# Design review: a minibinder against a Terrabacteria RNA-binding protein

The target was an RNA-binding protein from the Terrabacteria group, or possibly one domain of it.

Target sequence: MDKLGKILPQVLRRQPGGGRLLGTQVAVAFRSIIGAEPARLCDEVELRSGTLLVTTSSPALAHQLRLDAETIVERLNGLDLGRRVRALRVRIGRSTVVD

Starting binder sequence: SPAERERRTFKGLLNFVRVFYFRAGAIVANGGSKDAVRALYEEYLAKLKELMGKVTLSDQKKNILLTILEEHVKIFTQ

Predicted structure:
């Protein structure tokens, strides 16, 4: 288990869809770090090329996430999930989901 | 230190959850059913809960692990 754990992320990255899967794990961790209520306002969370892209329709949340970006990235990388996050980018968008 | 031990514990359990993904992927690659993947998920979920009950790990990290496992099974059963 322990030795496989250090090698497994590299194997996942080489498999089809493996990089997206590791990105999904980072996105789950991100939502947990910021809390359930802010996470509900994040319409999209995707890790692309080391940048965690967050889309929200809340300008207030976007501002707060940008202020906290360095801390959030540091906490994500401290979990050692197998993908390093270099930056957090926040985009303001609109939800198309009808309640 | 307790913090280092918790970090190592989290990493070990994360790797346990990642082994599920690898094994579930193998089931699908070999033509296995979605029900076989779900059965494997239930096995891993029960064991993960058992393991988490025996260690010191924050509620946030426990929730991350459980959520990751659930997201992994969804990849292969949707």
């Amino acid at each position: 288990m322990d030795k496989l754990g250090k090698i497994l992320p590299q194997v996942l990255r080489r498999q089809p869809g493996g990089g997206r899967l590791l990105g999904t794990q980072v996105a789950v961790a991100f939502r947990s770090i910021i809390g359930a209520e802010p996470a509900r306002l994040c319409d999209e969370v995707e890790l692309r090329s080391g940048t965690l892209l967050v889309t929200t329709s809340s300008p207030a949340l976007a501002h707060q996430l940008r202020l906290d970006a360095e801390t959030i990235v540091e906490r994500l990388n401290g979990l050692d999930l197998g993908r390093r996050v270099r930056a957090l980018r926040v985009r303001i968008g609109r939800s198309t989901v009808v309640d | 230190s307790p913090a280092e031990r918790e970090r190592r514990t989290f990493k070990g359990l994360l790797n346990f959850v990642r082994v599920f993904y690898f094994r579930a992927g193998a089931i699908v690659a070999n033509g296995g059913s979605k029900d076989a993947v779900r059965a494997l998920y239930e096995e891993y979920l029960a064991k993960l809960k058992e393991l988490m009950g025996k260690v010191t790990l924050s509620d946030q990290k426990k929730n991350i692990l459980l959520t990751i496992l659930e997201e992994h099974v969804k990849i292969f059963t949707q």

Every structure and binding outcome described here came from computation, not experiment.

## 1. Lys11Arg

The predicted effect of Lys11Arg on binding was neutral. Lys11, on the binder's first helix, formed a salt bridge with target Asp80, and arginine formed the same bridge. Either long, positively charged side chain apparently served. The starting sequence remained the working design.

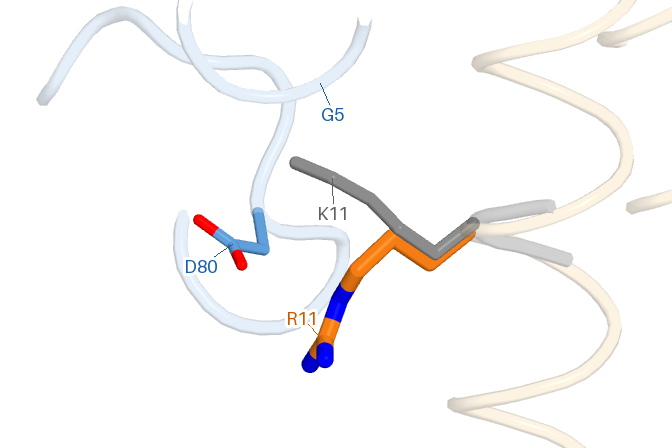
Lys11Arg near target Gly5 and Asp80, with the old side chain in gray, the new one in orange and target residues in blue. Here and below, any dashes link polar atoms that lie close in one sampled model; the discussion ignores those that don't recur across predictions.

## 2. Arg18Phe/Gln60Phe/Glu71Asp

Owing to Arg18Phe/Gln60Phe/Glu71Asp, the complex was predicted to weaken greatly. On helix 1, Arg18 had hydrogen-bonded to target Gln25 and the Leu81 backbone. On helix 3, Gln60 had bonded to target Arg75 and the Ser32 backbone, while Glu71 made only glancing contact. Phenylalanine side chains cannot supply those bonds, a plausible cause, although the candidate gave no reliable pose to check. It was dropped.

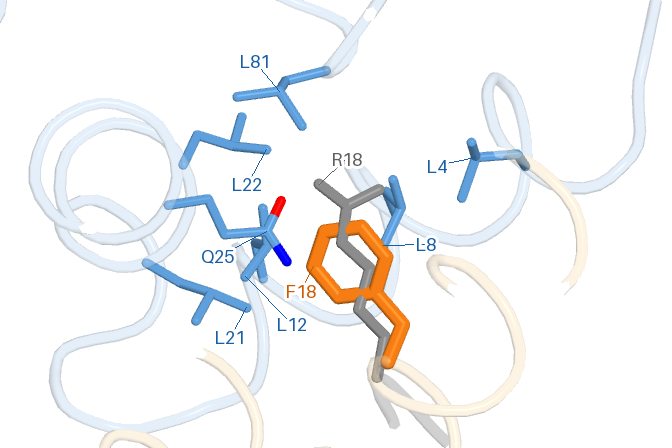
Arg18Phe among target Leu8, Leu21, Gln25 and Leu81.

## 3. Lys11Asn/Arg18Leu/Ile75Leu

My read on Lys11Asn/Arg18Leu/Ile75Leu was a loss in predicted affinity. Asparagine removed the charge that had paired with target Asp80, and Leu18 lacked a polar tip for target Gln25. Ile75, on helix 3, had only grazed target Leu21. The polar losses seemed the likelier cause, but the binder's placement was uncertain. The working design stood.

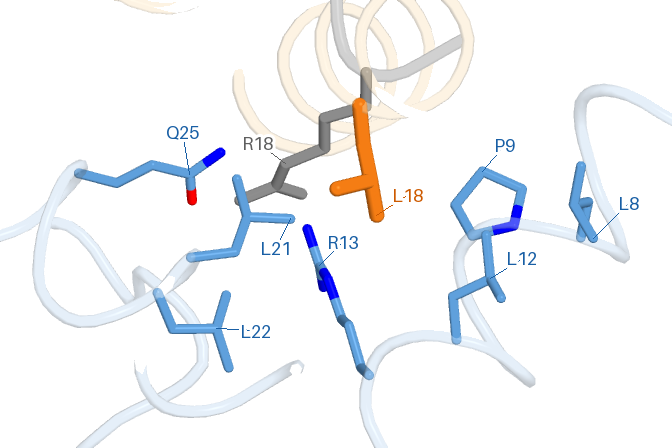
Arg18Leu with target Leu8, Leu12, Leu21 and Gln25.

## 4. Gly12Tyr/Ile64Gly/Ile68Gln

The computed effect of Gly12Tyr/Ile64Gly/Ile68Gln on binding was strongly negative. Binder Gly12 had no lasting contact, but helix 3 had laid Ile64 against target Ala29 and Ser32, and Ile68 against target Gln25 and Val28. No dependable pose emerged. Replacing that nonpolar face with glycine and a polar amide probably cost packing, and glycine can also loosen a helix. Nothing was kept.

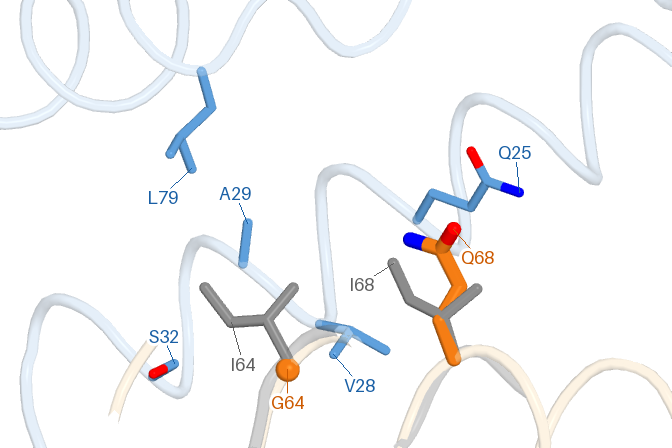
Ile64Gly/Ile68Gln overlaid on the earlier pose, with target Gln25, Val28, Ala29 and Ser32.

## 5. Phe10Leu

With Phe10Leu, the modelled complex weakened. The Phe10 ring on helix 1 had rested against target loop residues Leu79 and Leu81. Leucine is also hydrophobic but smaller, so it may have covered the pair less well; its own contacts could not be established. Phenylalanine stayed.

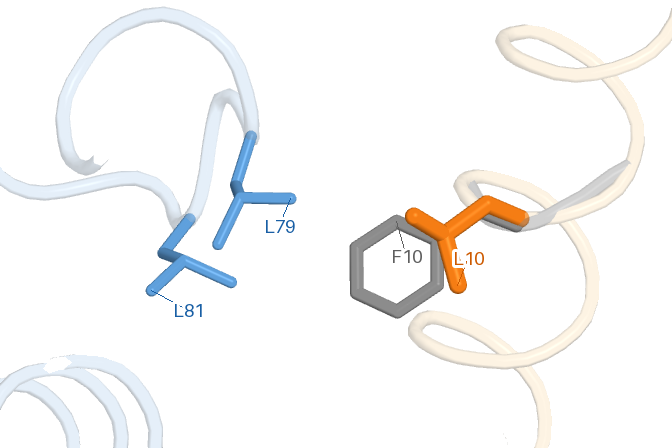
Phe10Leu overlaid on the earlier pose, beside target Leu79 and Leu81.

## 6. Arg7Leu/Arg18Tyr/Ile68His

I read Arg7Leu/Arg18Tyr/Ile68His as a large loss in predicted affinity. Arg7, on helix 1, had merely brushed target Gly78, whereas binder Arg18 and Ile68 had both engaged target Gln25. Rigid rings may have fitted poorly around that glutamine, though without a trustworthy pose or separate tests the cause stayed open. The candidate was set aside.

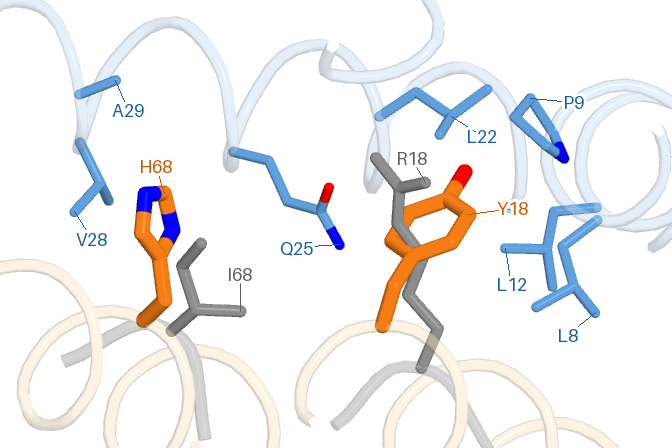
Arg18Tyr/Ile68His with target Leu8, Leu12, Gln25 and Val28.

## 7. Phe10Ser

The effect of Phe10Ser on predicted binding was strongly negative. Small, polar serine offered little to cover target Leu79 and Leu81, and the model settled on no clear pose. The loss exceeded that with leucine, suggesting that both bulk and hydrophobicity mattered at binder position 10. The working design kept Phe10.

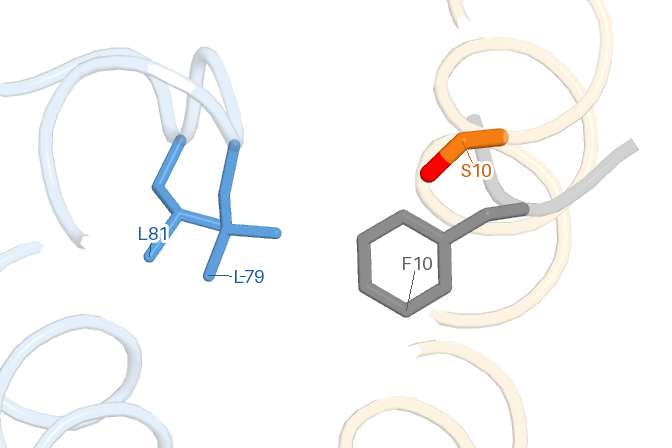
Phe10Ser beside target Leu79 and Leu81.

## 8. Leu14Ala/Tyr21Phe/Ile64Val

Owing to Leu14Ala/Tyr21Phe/Ile64Val, the computed complex weakened sharply. On helix 1, Leu14 had touched target Leu81, and Tyr21 had lain against target Leu12 and Leu21. Binder Ile64 had met target Ala29 and Ser32. Each replacement trimmed a contacting side chain, so reduced packing was plausible, but the pose was unresolved and no single change could be blamed. All were discarded.

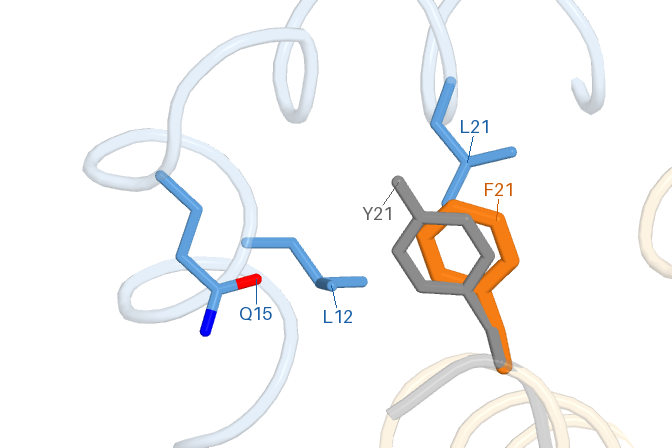
Tyr21Phe overlaid on the earlier pose, with target Leu12, Gln15 and Leu21.

## 9. Gln60Met

My read on Gln60Met was a gain in predicted affinity. This helix 3 position gave up hydrogen bonds to target Arg75 and the Ser32 backbone, and methionine settled against target Ser32 and Ile33. Hydrogen bonds compete with water, so flexible nonpolar packing may have been worth more in this setting. The candidate became the working design.

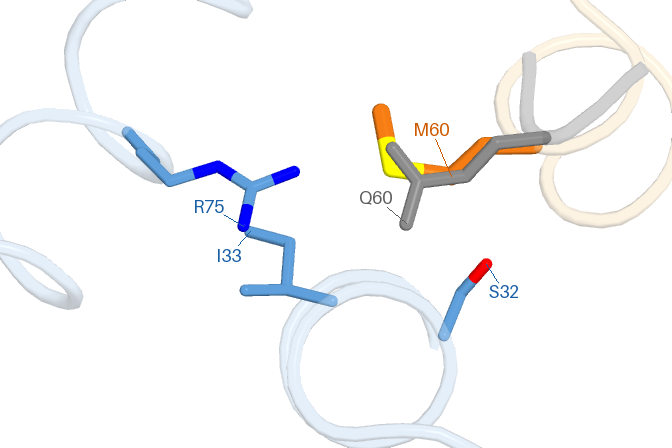
Gln60Met with target Ser32, Ile33 and Arg75.

## 10. Phe10Met

The predicted effect of Phe10Met on binding was negative. Methionine only skimmed target Leu79 and lost Leu81, and new packing between binder Glu71 and target Val28 did not compensate. Together with the leucine and serine results, this suggested that the target's leucine pair preferred a broad aromatic ring. The replacement was rejected.

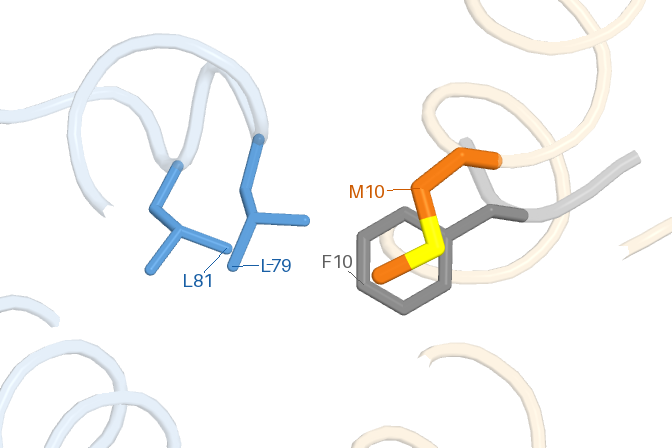
Phe10Met beside target Leu79 and Leu81.

## 11. His72Phe

Owing to His72Phe, the complex was predicted to strengthen greatly. His72, on helix 3, had touched target Leu21 and hydrogen-bonded to Gln25. Phenylalanine gave up the bond and lay across target Leu21, Thr24 and Gln25.

Binder Arg18 and Phe22 also gained packing against target Leu21, and binder Tyr21 bonded to the target Gly17 backbone, although Met60 lost touch with target Ile33. The more hydrophobic ring seemed to help both binder helices close around target Leu21. Phe72 joined Met60 in the working design.

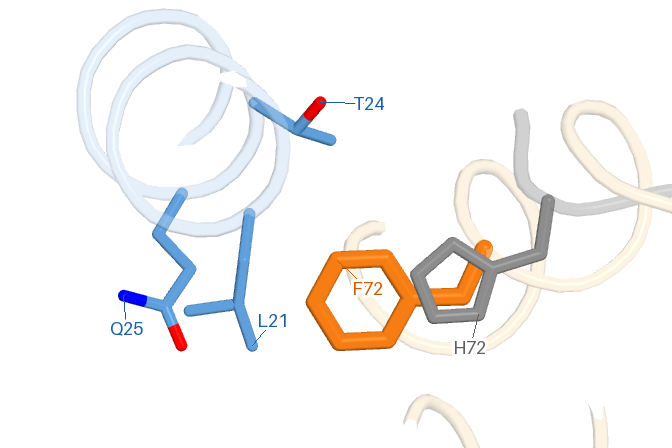
His72Phe with target Leu21, Thr24 and Gln25.

## 12. Arg18Gln/Met52Leu/Val73Ala

I read Arg18Gln/Met52Leu/Val73Ala as a gain in computed affinity. Gln18 kept the packing against target Leu21 and the hydrogen bond to Gln25, but lost the bond to the target Leu81 backbone. Binder Lys11 added a bond to the target Asp80 backbone, and Phe22 reached target Gln15.

Unlike the earlier phenylalanine, leucine and tyrosine, glutamine preserved a flexible polar arm at position 18, which may explain its fit. Binder positions 52 (helix 2) and 73 (helix 3) made no sustained target contact before or after, but could have contributed indirectly. All three replacements were carried forward.

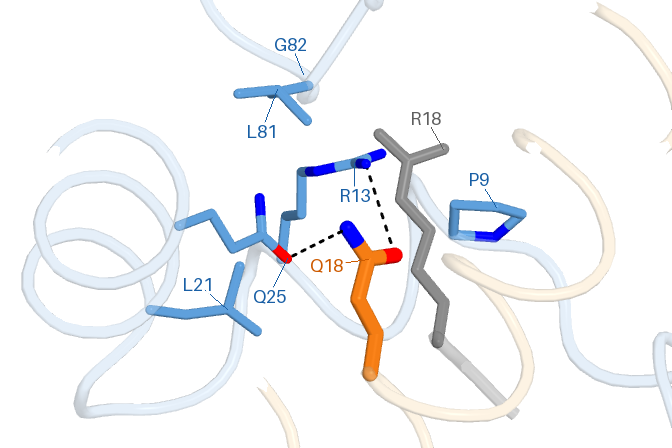
Arg18Gln with target Arg13, Leu21, Gln25 and Leu81.

## 13. Lys11Glu/Val19His/Phe72His

The effect of Lys11Glu/Val19His/Phe72His on modelled binding was strongly negative. Reversing the charge at binder position 11 exchanged the bonds to target Asp80 for a salt bridge with target Lys6, while His19 on helix 1 reached target Leu4. Binder His72 regained its bond to target Gln25 but lost Thr24. Undoing candidate 11 probably accounted for part of the loss. The working design was unchanged.

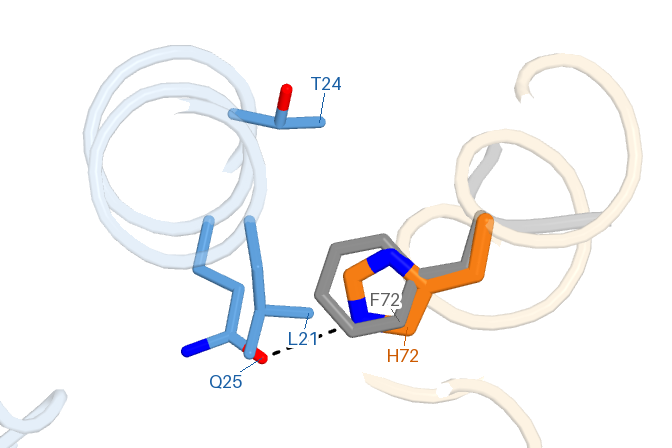
Phe72His with target Leu21, Thr24 and Gln25.

## 14. Phe22Thr

With Phe22Thr, the complex was predicted to hold about as well as before. Phe22, on helix 1, had nestled against target Leu12, Gln15 and Leu21, whereas threonine made no persistent contact and the binder shifted. Either the ring contributed less than its contacts implied, or the shift compensated. Phe22 was retained.

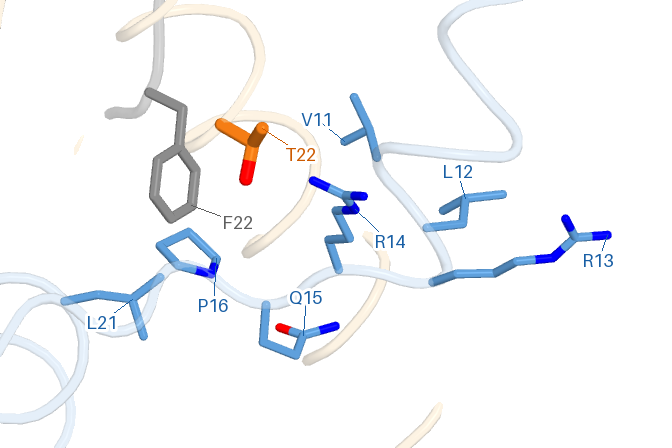
Phe22Thr near target Leu12, Gln15 and Leu21.

## 15. Thr56Asp/Met60Glu/Thr67Gly

My read on Thr56Asp/Met60Glu/Thr67Gly was no real difference in predicted affinity. Binder loop position 56 stayed out of steady contact. Met60 by then only grazed target Ser32 and Arg75, and glutamate formed a salt bridge with that arginine. On helix 3, Gly67 lost most of threonine's contact with target Val28. These changes may have cancelled, or each mattered little. None was adopted.

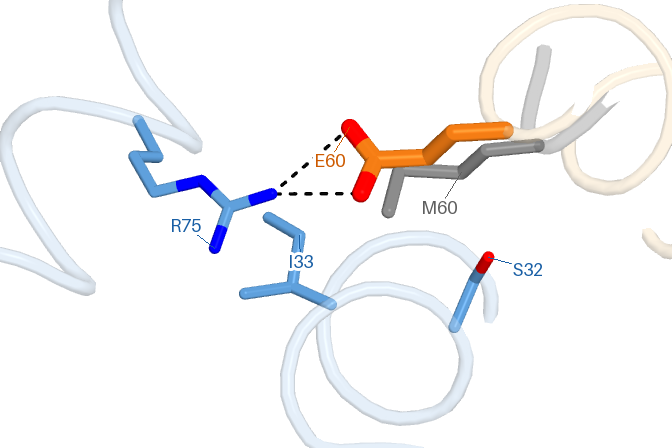
Met60Glu with target Ser32, Ile33 and Arg75.

## 16. Phe22Leu/Tyr44His/Lys61Asp

The computed effect of Phe22Leu/Tyr44His/Lys61Asp on binding was strongly negative. Binder Leu22 kept target Leu12 and Gln15 and added Leu8 and Val11, but both it and binder Gln18 lost target Leu21. His44, on helix 2, lost tyrosine's faint contact with target Asp2. On helix 3, Asp61 scarcely reached target Leu79, where lysine had packed.

Since threonine had been tolerated at position 22, the short, acidic Asp61 near the target's Asp80 loop was a reasonable but unproven suspect. The candidate was dropped.

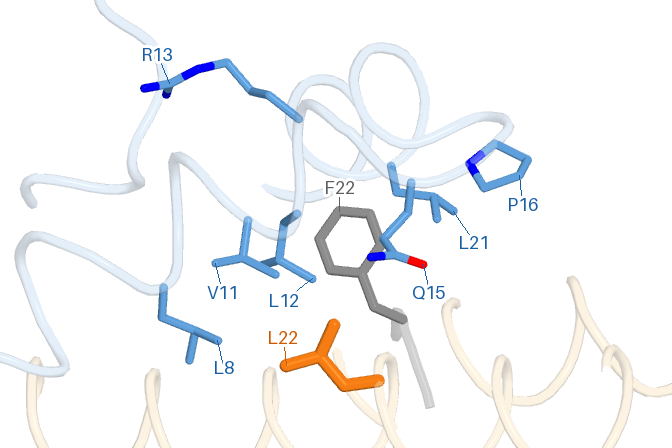
Phe22Leu with target Leu8, Val11, Leu12, Gln15 and Leu21.

## 17. Val19Ile

After Val19Ile, the modelled complex stayed about as strong. Binder Val19 had only brushed target Leu12, and isoleucine found no regular partner, as might be expected at the interface's edge. Binder Phe22 lost contact with target Gln15 at no evident cost. Valine stayed.

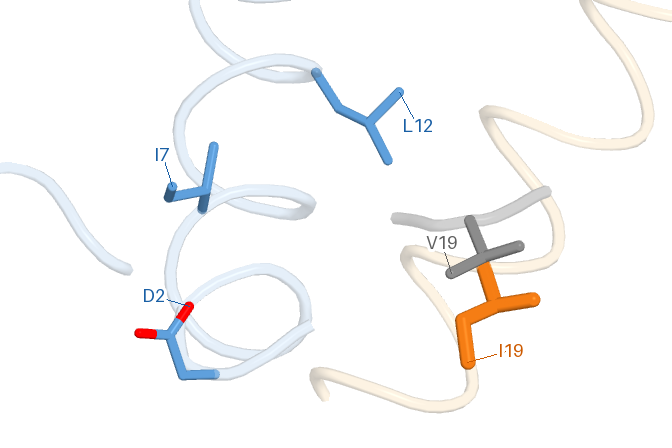
Val19Ile near target Asp2, Ile7 and Leu12.

## 18. Lys11Tyr/Leu14Gln/Ile75Asp

I read Lys11Tyr/Leu14Gln/Ile75Asp as a large loss in expected affinity. The binder took a different pose. Tyr11 left target Asp80 for Gly5, Leu8 and Pro9, and binder Gln14 left target Leu81 for Leu12, Leu21 and Gln25. Binder Asp75 formed a salt bridge with target Arg20, against which isoleucine had packed. The new contacts apparently could not replace the hold on the target's Asp80 and Leu81. The working design stood.

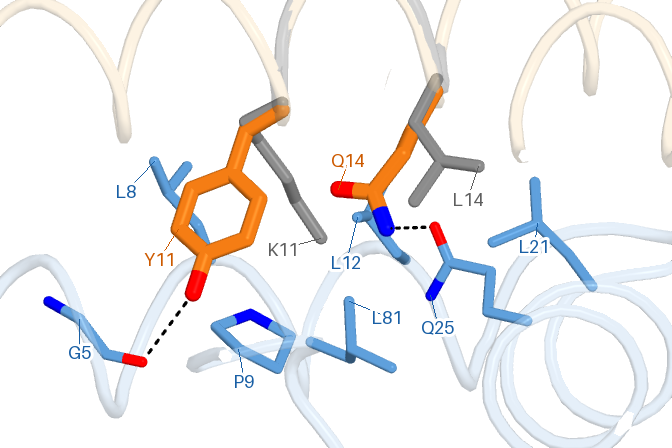
Lys11Tyr/Leu14Gln with the earlier binder overlaid, among target Gly5, Leu8, Pro9, Leu12, Leu21, Gln25 and Leu81.

## What the target wants from a binder

The best design was candidate 12, carrying Arg18Gln/Met52Leu/Gln60Met/His72Phe/Val73Ala. It was predicted to bind far better than the start, with a confidently modelled interface.

Final binder sequence: SPAERERRTFKGLLNFVQVFYFRAGAIVANGGSKDAVRALYEEYLAKLKELLGKVTLSDMKKNILLTILEEFAKIFTQ

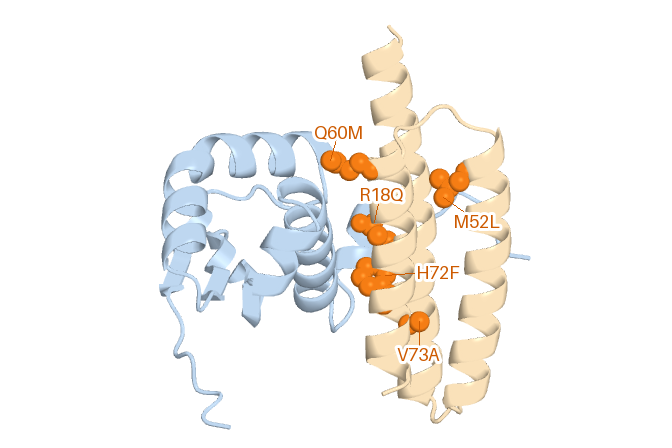
The whole final complex, with the target in pale blue, the binder in pale orange and side chains that differ from the start as orange spheres.

The predictions most clearly favored phenylalanine at binder positions 10 and 72, both tested by single replacements. Phe10 covered target Leu79 and Leu81 and outperformed leucine, methionine and serine. Phe72 covered target Leu21, Thr24 and Gln25 and far outperformed histidine.

Mostly from combined replacements, and so less certainly, they favored a flexible polar residue at binder position 18 to bond with target Gln25, nonpolar bulk at 14 against target Leu81, and isoleucines at 64 and 68 along the target helix from Gln25 to Ser32. Binder Tyr21 offered both a ring for target Leu21 and a hydrogen bond to the Gly17 backbone. Lysine or arginine at position 11 suited target Asp80.

There appeared to be more freedom elsewhere on the binder. At position 60, methionine beat glutamine, and glutamate was later tolerated in combination. Positions 19 and 22 accepted isoleucine and threonine, respectively.

The predictions disfavored giving up either key phenylalanine. They also went against combinations that put a ring or leucine at position 18, made 14, 64 or 68 smaller or more polar, or removed the positive charge at 11 or 61.